Mutating a minibinder against a RelE/ParE family toxin

The target is a type II toxin-antitoxin system RelE/ParE family toxin from Pseudomonadota.

Target sequence: MALELRVTRRATNEIDRVAAWWALHRRAAPGAVRLDLQAALALLVEQPGMGEEVREASSPGVRRFHLDRIRYWVYYRVRGNKLEVVSIWHSSRSGGPAV

Starting binder: MPTLEEVEEALADLDEAFRKHAEGEATKEDLIEVAKRAARVVAEKEGGLEEMKEELEKIRARGGKDISAINLALLKMHEFKLKLRAMRRELEEQ

Modelled complex:
Amino acid sequence: MALELRVTRRATNEIDRVAAWWALHRRAAPGAVRLDLQAALALLVEQPGMGEEVREASSPGVRRFHLDRIRYWVYYRVRGNKLEVVSIWHSSRSGGPAV
Amino acid sequence: MPTLEEVEEALADLDEAFRKHAEGEATKEDLIEVAKRAARVVAEKEGGLEEMKEELEKIRARGGKDISAINLALLKMHEFKLKLRAMRRELEEQ
Repeated sequence: MALELRVTRRATNEIDRVAAWWALHRRAAPGAVRLDLQAALALLVEQPGMGEEVREASSPGVRRFHLDRIRYWVYYRVRGNKLEVVSIWHSSRSGGPAV
Repeated sequence: MPTLEEVEEALADLDEAFRKHAEGEATKEDLIEVAKRAARVVAEKEGGLEEMKEELEKIRARGGKDISAINLALLKMHEFKLKLRAMRRELEEQ
């Protein structure tokens, strides 16, 4: 059974901003952010353990999954029967989002 | 069109590979191999086996960190799993 997908307001805003930037500046693949995120979330709602644990997270159970084409990590956690997307983070940035 | 048995075998192979990866027991090569086996079954309905194999080989041969190749393989495995489940439903309606 797949977990119920939940995207926080923070993650929604971040995804919208990044998707808009990508569509403008990476015109060969303007929908890549949403497409690649959709593929990852389809996997993760059934296989939440495929991402790596985030050691420095303030909350327990936060994991991240790398999206190679767009060069973003998706940060997520399992809460009950939900997979909650909490942030996305560019691979070139040091550290990670406040989670 | 594959047989129901072929589809169920491919699904079991994929699920075992996901489990092994979660336990730290699967290599990049293990994931690519199972994805190729699943691709052969998917291609019995969809065609395009040579394109699928070529894509999987590009993932395997990818430079840089293995984590990128591993994640791409996991995504491909899940894509095939969704297709195989749809095929299983179709075959069960016959």

All structures and binding outcomes here are computed predictions, not experimental measurements.

The first design adds P2V and R85K to the starting binder, our initial running best. The pair likely disfavors complex formation, by a large predicted margin. Binder position 2, in a loop, has no stable target contact as proline or valine. On helix 4, Lys85 keeps the salt bridge that Arg85 makes with target Glu46. The contacts do not explain this loss.

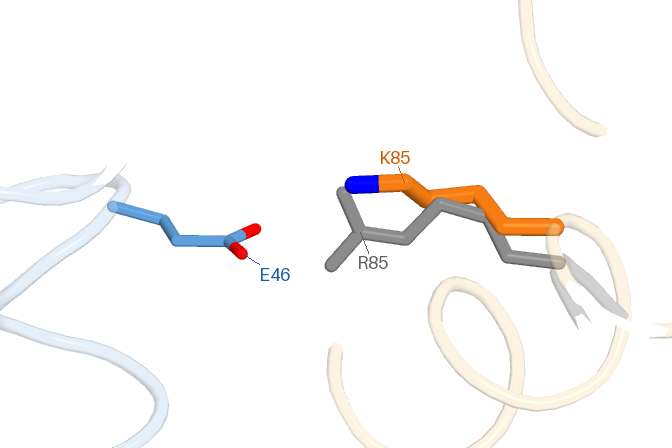
R85K beside target Glu46, with the old side chain in gray, the new one in orange and the target in blue. Dashes in these pictures mark polar contacts in a single prediction; the text counts only contacts that most of the models share.

As a result of F18Y and K81A, much predicted affinity is lost. In the running best, Phe18 on helix 1 rests against target Leu43, Gln47 and Met50, while Lys81 on helix 4 pairs with target Glu46. The variant cannot be placed reliably, but a hydroxyl in a largely hydrophobic patch and a missing positive charge could both be costly.

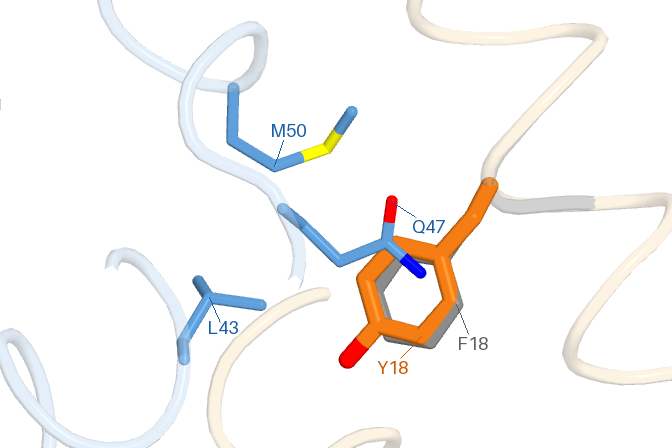
F18Y overlaid on the earlier pose, with target Leu43, Gln47 and Met50.

The binder with N71Y and R85L is expected to bind far less avidly than the running best. Binder Asn71, on helix 4, lies against target Phe65 and hydrogen-bonds to the backbone of target His66. Tyrosine may be too long to reproduce that bond, and leucine cannot replace the salt bridge from binder Arg85 to target Glu46. The new contacts are uncertain.

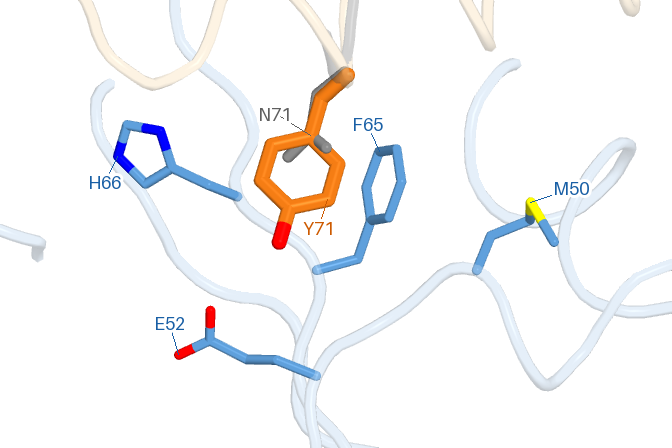
N71Y overlaid on the earlier pose, with target Met50, Glu52, Phe65 and His66.

Introduced into the binder, F18V and K81I give a predicted affinity that is severely compromised. Val18 still reaches target Gln47 but loses Leu43 and Met50, the hydrophobic partners of the original ring. Binder Ile81 gives up the salt bridge to target Glu46 and finds no lasting replacement. Either loss could matter.

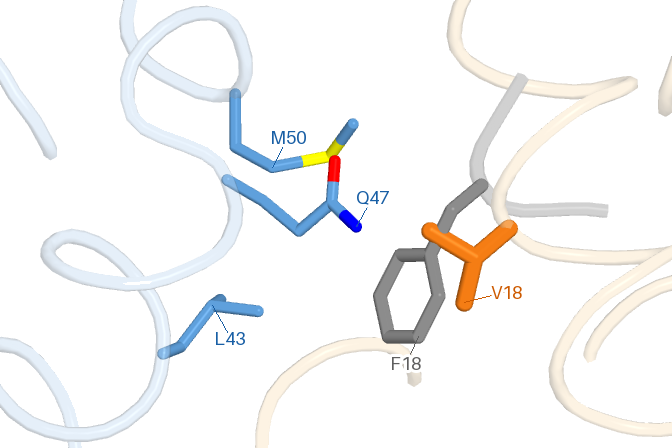
F18V with target Leu43, Gln47 and Met50.

S68Y with N71Y likely disfavors complex formation, and the computed drop is large. On binder helix 4, Tyr68 loses the packing and hydrogen bond that serine makes with target Asp68. Binder Tyr71 still meets target Phe65 but no longer bonds to the His66 backbone. The pose also shifts, separating binder Leu75 from target Leu43 and binder His78 from target Glu46. Two bulky rings may not fit the original arrangement.

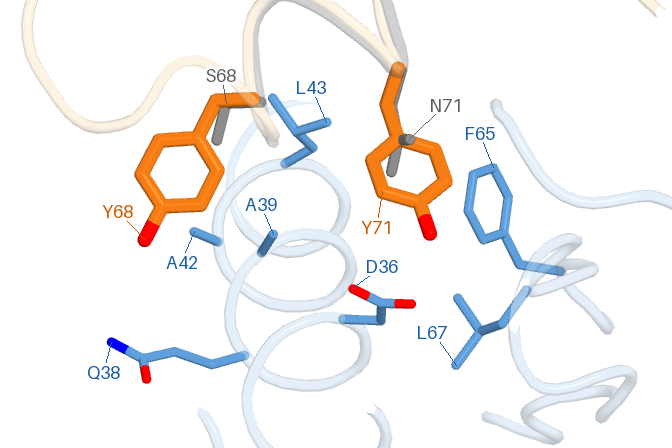
N71Y and S68Y, with the old binder overlaid on the new pose and target residues including Ala39, Leu43, Phe65 and Leu67.

As a result of F18L and H78Y, modelled affinity falls steeply. Binder His78, on helix 4, nestles against target Ala42, Leu43 and Glu46 and hydrogen-bonds to the Ala42 backbone. Tyrosine would put its polar group elsewhere, while binder Leu18 would offer less surface to the patch around target Met50. Without a dependable pose, both explanations are tentative.

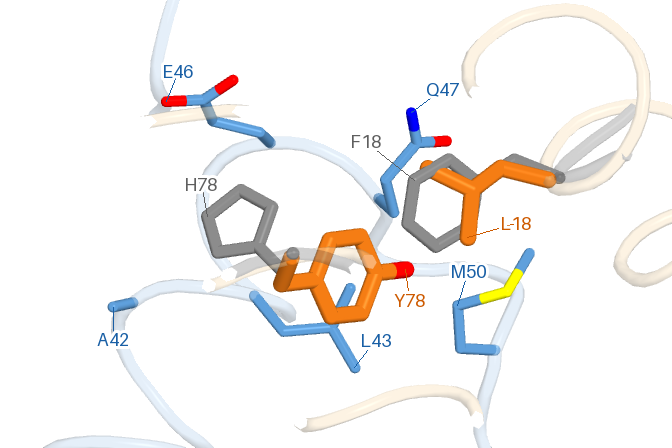
H78Y and F18L overlaid on the earlier pose, with target Ala42, Leu43, Glu46, Gln47 and Met50.

The binder with F18Q and A22S is predicted to bind much less avidly than the running best. Both mutations make helix 1 more polar near target Met50, which binder Phe18 contacts and Ala22 just grazes. No trustworthy pose emerges. Four different replacements of Phe18 have now fared badly, which suggests that its plain aromatic ring matters, although each has a companion mutation.

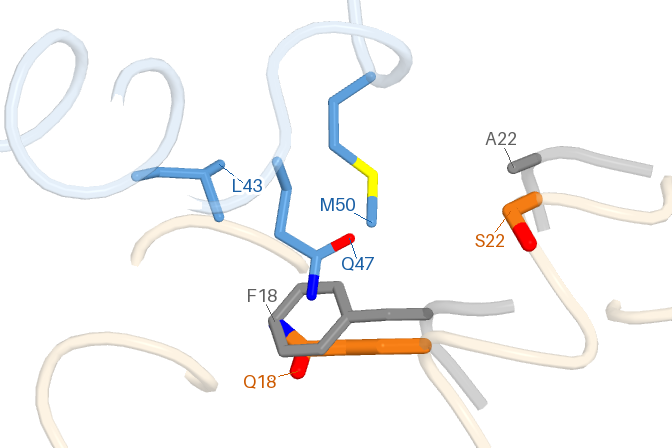
F18Q and A22S with target Leu43, Gln47 and Met50.

Introduced into the binder, E25K and S68G give an improved predicted affinity, and this design becomes the running best. Binder loop position 25 makes no stable target contact with either charge. Binder Gly68 gives up serine's hydrogen bond to target Asp68 and only brushes target His66 and Asp68, so that bond appears dispensable here. Extra room at position 68 or the changed overall charge might help, but the contacts offer no clear explanation.

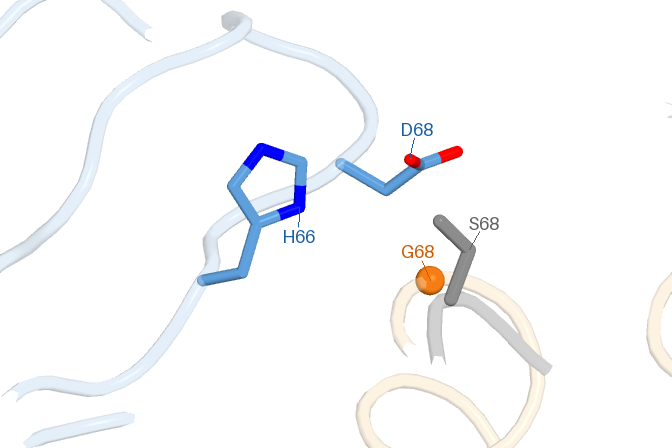
S68G with target His66 and Asp68.

Added to this new running best, G68K and N71I likely disfavor complex formation, with a large predicted penalty. Lysine puts a long side chain where glycine skims target His66 and Asp68, and isoleucine lacks the amide that bonds to the His66 backbone. The variant's placement is uncertain, but any attraction between the lysine and target Asp68 seems insufficient to compensate.

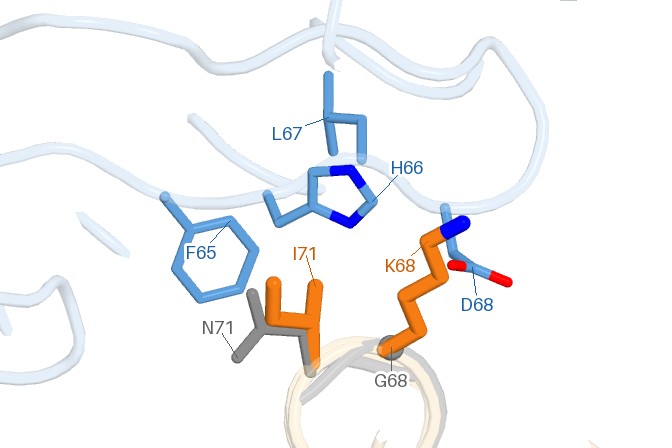
N71I and G68K overlaid on the earlier pose, with target Phe65, His66, Leu67 and Asp68.

As a result of A22Y and K81S, a great deal of computed affinity is lost. In the running best, Ala22 lightly touches target Met50, and Lys81 now only grazes target Glu46 and Gln47. The variant has no reliable pose. Tyrosine might crowd the edge of the interface, while serine removes a charge that could attract target Glu46 even from a distance.

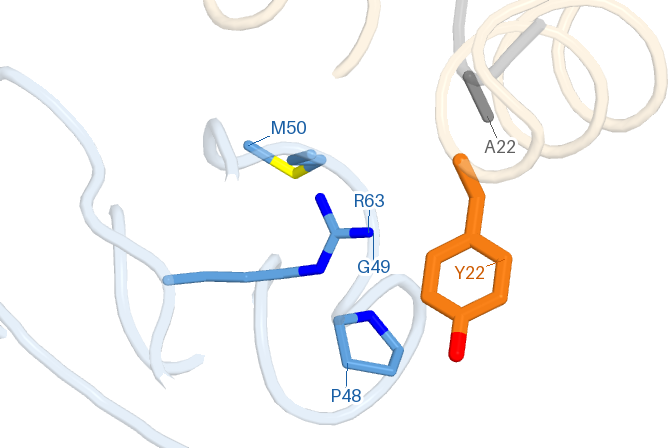
A22Y with target Pro48, Gly49, Met50 and Arg63.

The binder with L75M and R85F is expected to bind far less avidly than the running best. Leu75, on binder helix 4, sits among target Ala39, Ala40, Leu43 and Phe65. Methionine is also hydrophobic, but its flexible, unbranched chain may fit less well. Phenylalanine at binder position 85 cannot form a salt bridge with target Glu46. The modelled complex is too uncertain to show new contacts.

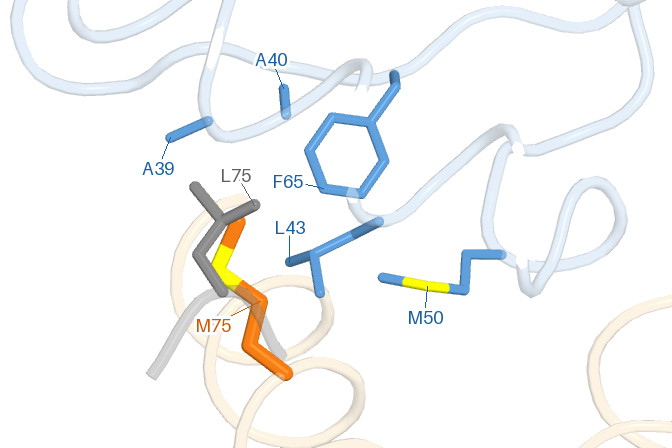
L75M with target Ala39, Ala40, Leu43, Met50 and Phe65.

Introduced into binder helix 4, L74Y and K81R give a badly compromised predicted affinity. Tyr74 rests on target Met50 as leucine does, and binder Arg81 stays in marginal contact with target Glu46 and Gln47 while also brushing Leu43. Elsewhere, binder Leu72 gains packing against target Asp68, and binder Asp66 comes close to that same negative charge. Repulsion or tyrosine's bulk could contribute, but the contacts do not settle the cause.

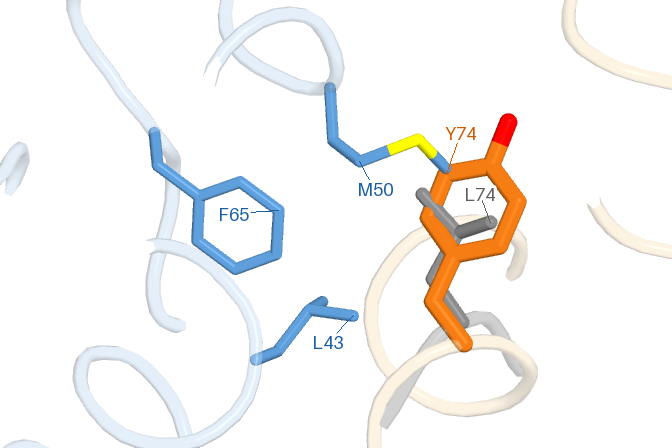
L74Y with target Leu43, Met50 and Phe65.

L82K with R85H likely disfavors complex formation, by a wide computed margin. On binder helix 4, Leu82 grazes target Glu46 and Arg85 forms a salt bridge with it, whereas neither replacement holds any contact. Histidine is shorter than arginine and mostly uncharged, and the new lysine does not take over. A hydrogen bond gained between binder His21 and the backbone of target Met50 is apparently too little compensation.

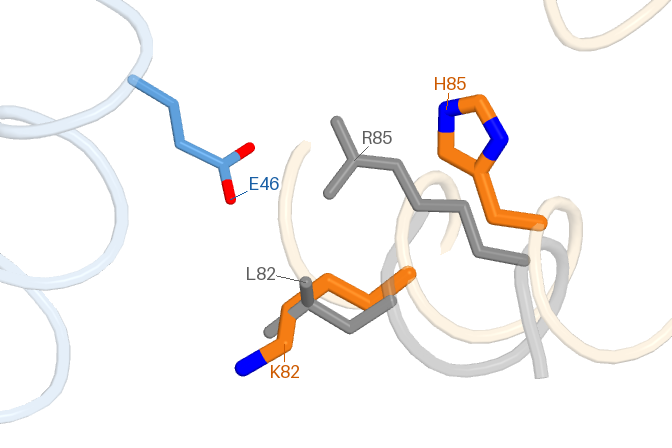
L82K and R85H with target Glu46.

As a result of G68A and R85K, predicted affinity drops sharply. Binder Ala68 presses against target Asp68, which glycine only skims, while binder Lys85 retains just a faint contact with target Glu46 in place of the salt bridge. Both designs containing R85K lose heavily, hinting that arginine's reach and broad charged group matter, though the added methyl may also interfere here.

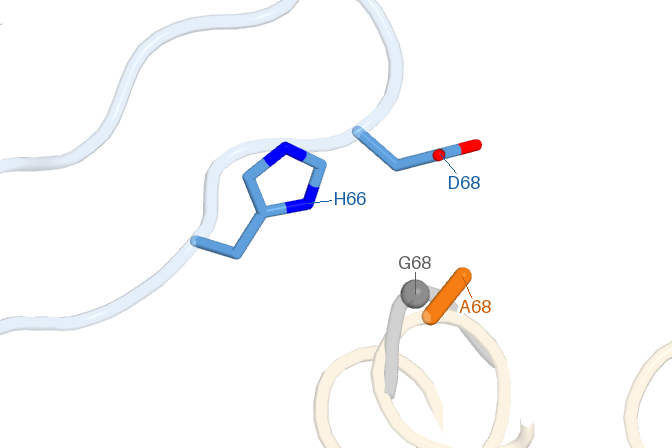
G68A with target His66 and Asp68.

The binder with N71M and K81F is predicted to bind much less avidly than the running best. Methionine could cover target Phe65 but cannot reproduce asparagine's hydrogen bond to the target His66 backbone. Phenylalanine removes a positive charge near target Glu46. No convincing pose is found, so the loss of these polar groups is only a plausible cause.

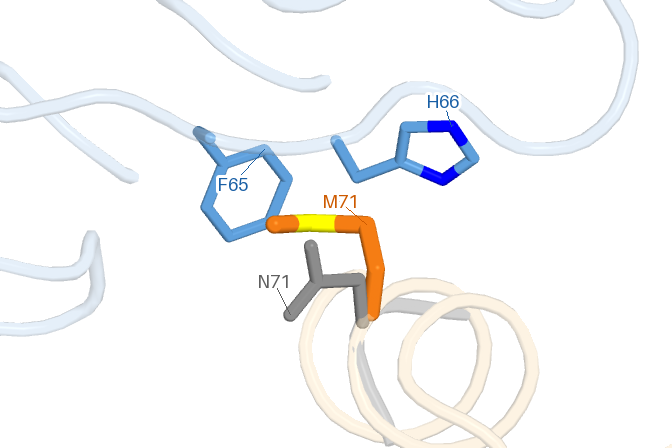
N71M overlaid on the earlier pose, with target Phe65 and His66.

Introduced into the binder, H21F and I67V give an improved predicted affinity, and both join the running best. On helix 1, Phe21 keeps histidine's contact with target Met50, and its nonpolar ring may suit methionine better. On helix 4, Ile67 only brushes target Glu52 and His66, whereas the smaller Val67 settles against target His66 and Trp73. Binder Leu72 also gains packing against target Asp68. Either mutation, or both, could account for the gain.

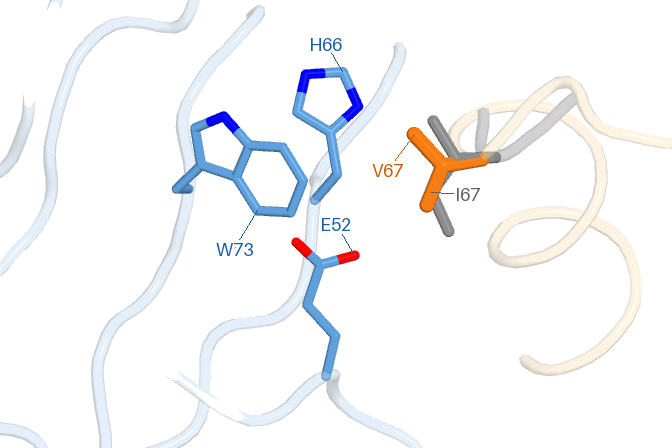
I67V with target Glu52, His66 and Trp73.

The best design overall carries H21F, E25K, I67V and S68G. Its interface is modelled with confidence, and it is predicted to bind far better than the starting binder.

Final binder: MPTLEEVEEALADLDEAFRKFAEGKATKEDLIEVAKRAARVVAEKEGGLEEMKEELEKIRARGGKDVGAINLALLKMHEFKLKLRAMRRELEEQ

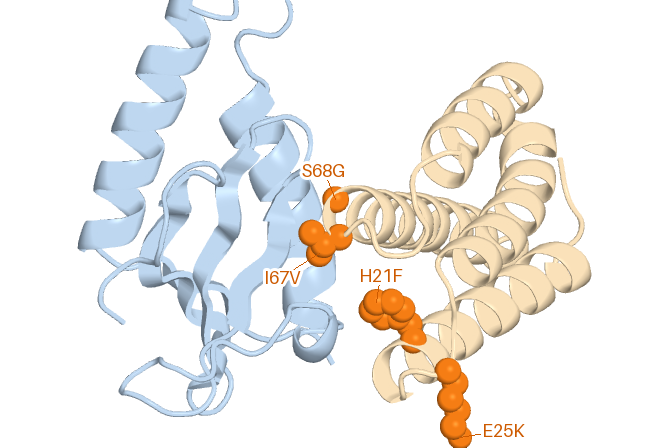
The final complex, with the target in pale blue, the binder in pale orange and the side chains from H21F, E25K, I67V and S68G as orange spheres.

Because every mutation comes in a pair, preferences at single positions remain inferences. The predictions favor a hydrophobic face built from binder helices 1 and 4. Binder Phe18 covers target Leu43, Gln47 and Met50, binder Phe21 and Leu74 also meet Met50, and binder Leu75 fits against target Ala40, Leu43 and Phe65. Near target His66 and Asp68, they favor compact binder residues, Val67 and Gly68.

The favored polar contacts are hydrogen bonds from binder Asn71 and His78 to the target backbone at His66 and Ala42, respectively, and salt bridges from binder Arg62 to target Asp68 and from binder Arg85 and Lys81 to target Glu46. The Lys81 bridge is present again in the final design. Binder Asp66 also lies near target Asp68 there, so that like-charge pairing appears tolerable.

The predictions argue against shrinking binder Phe18 or making it polar, placing bulky side chains at binder positions 22, 68 or 74, replacing the two residues that bond to the target backbone, and removing positive charge near target Glu46, where binder position 85 seems best served by arginine.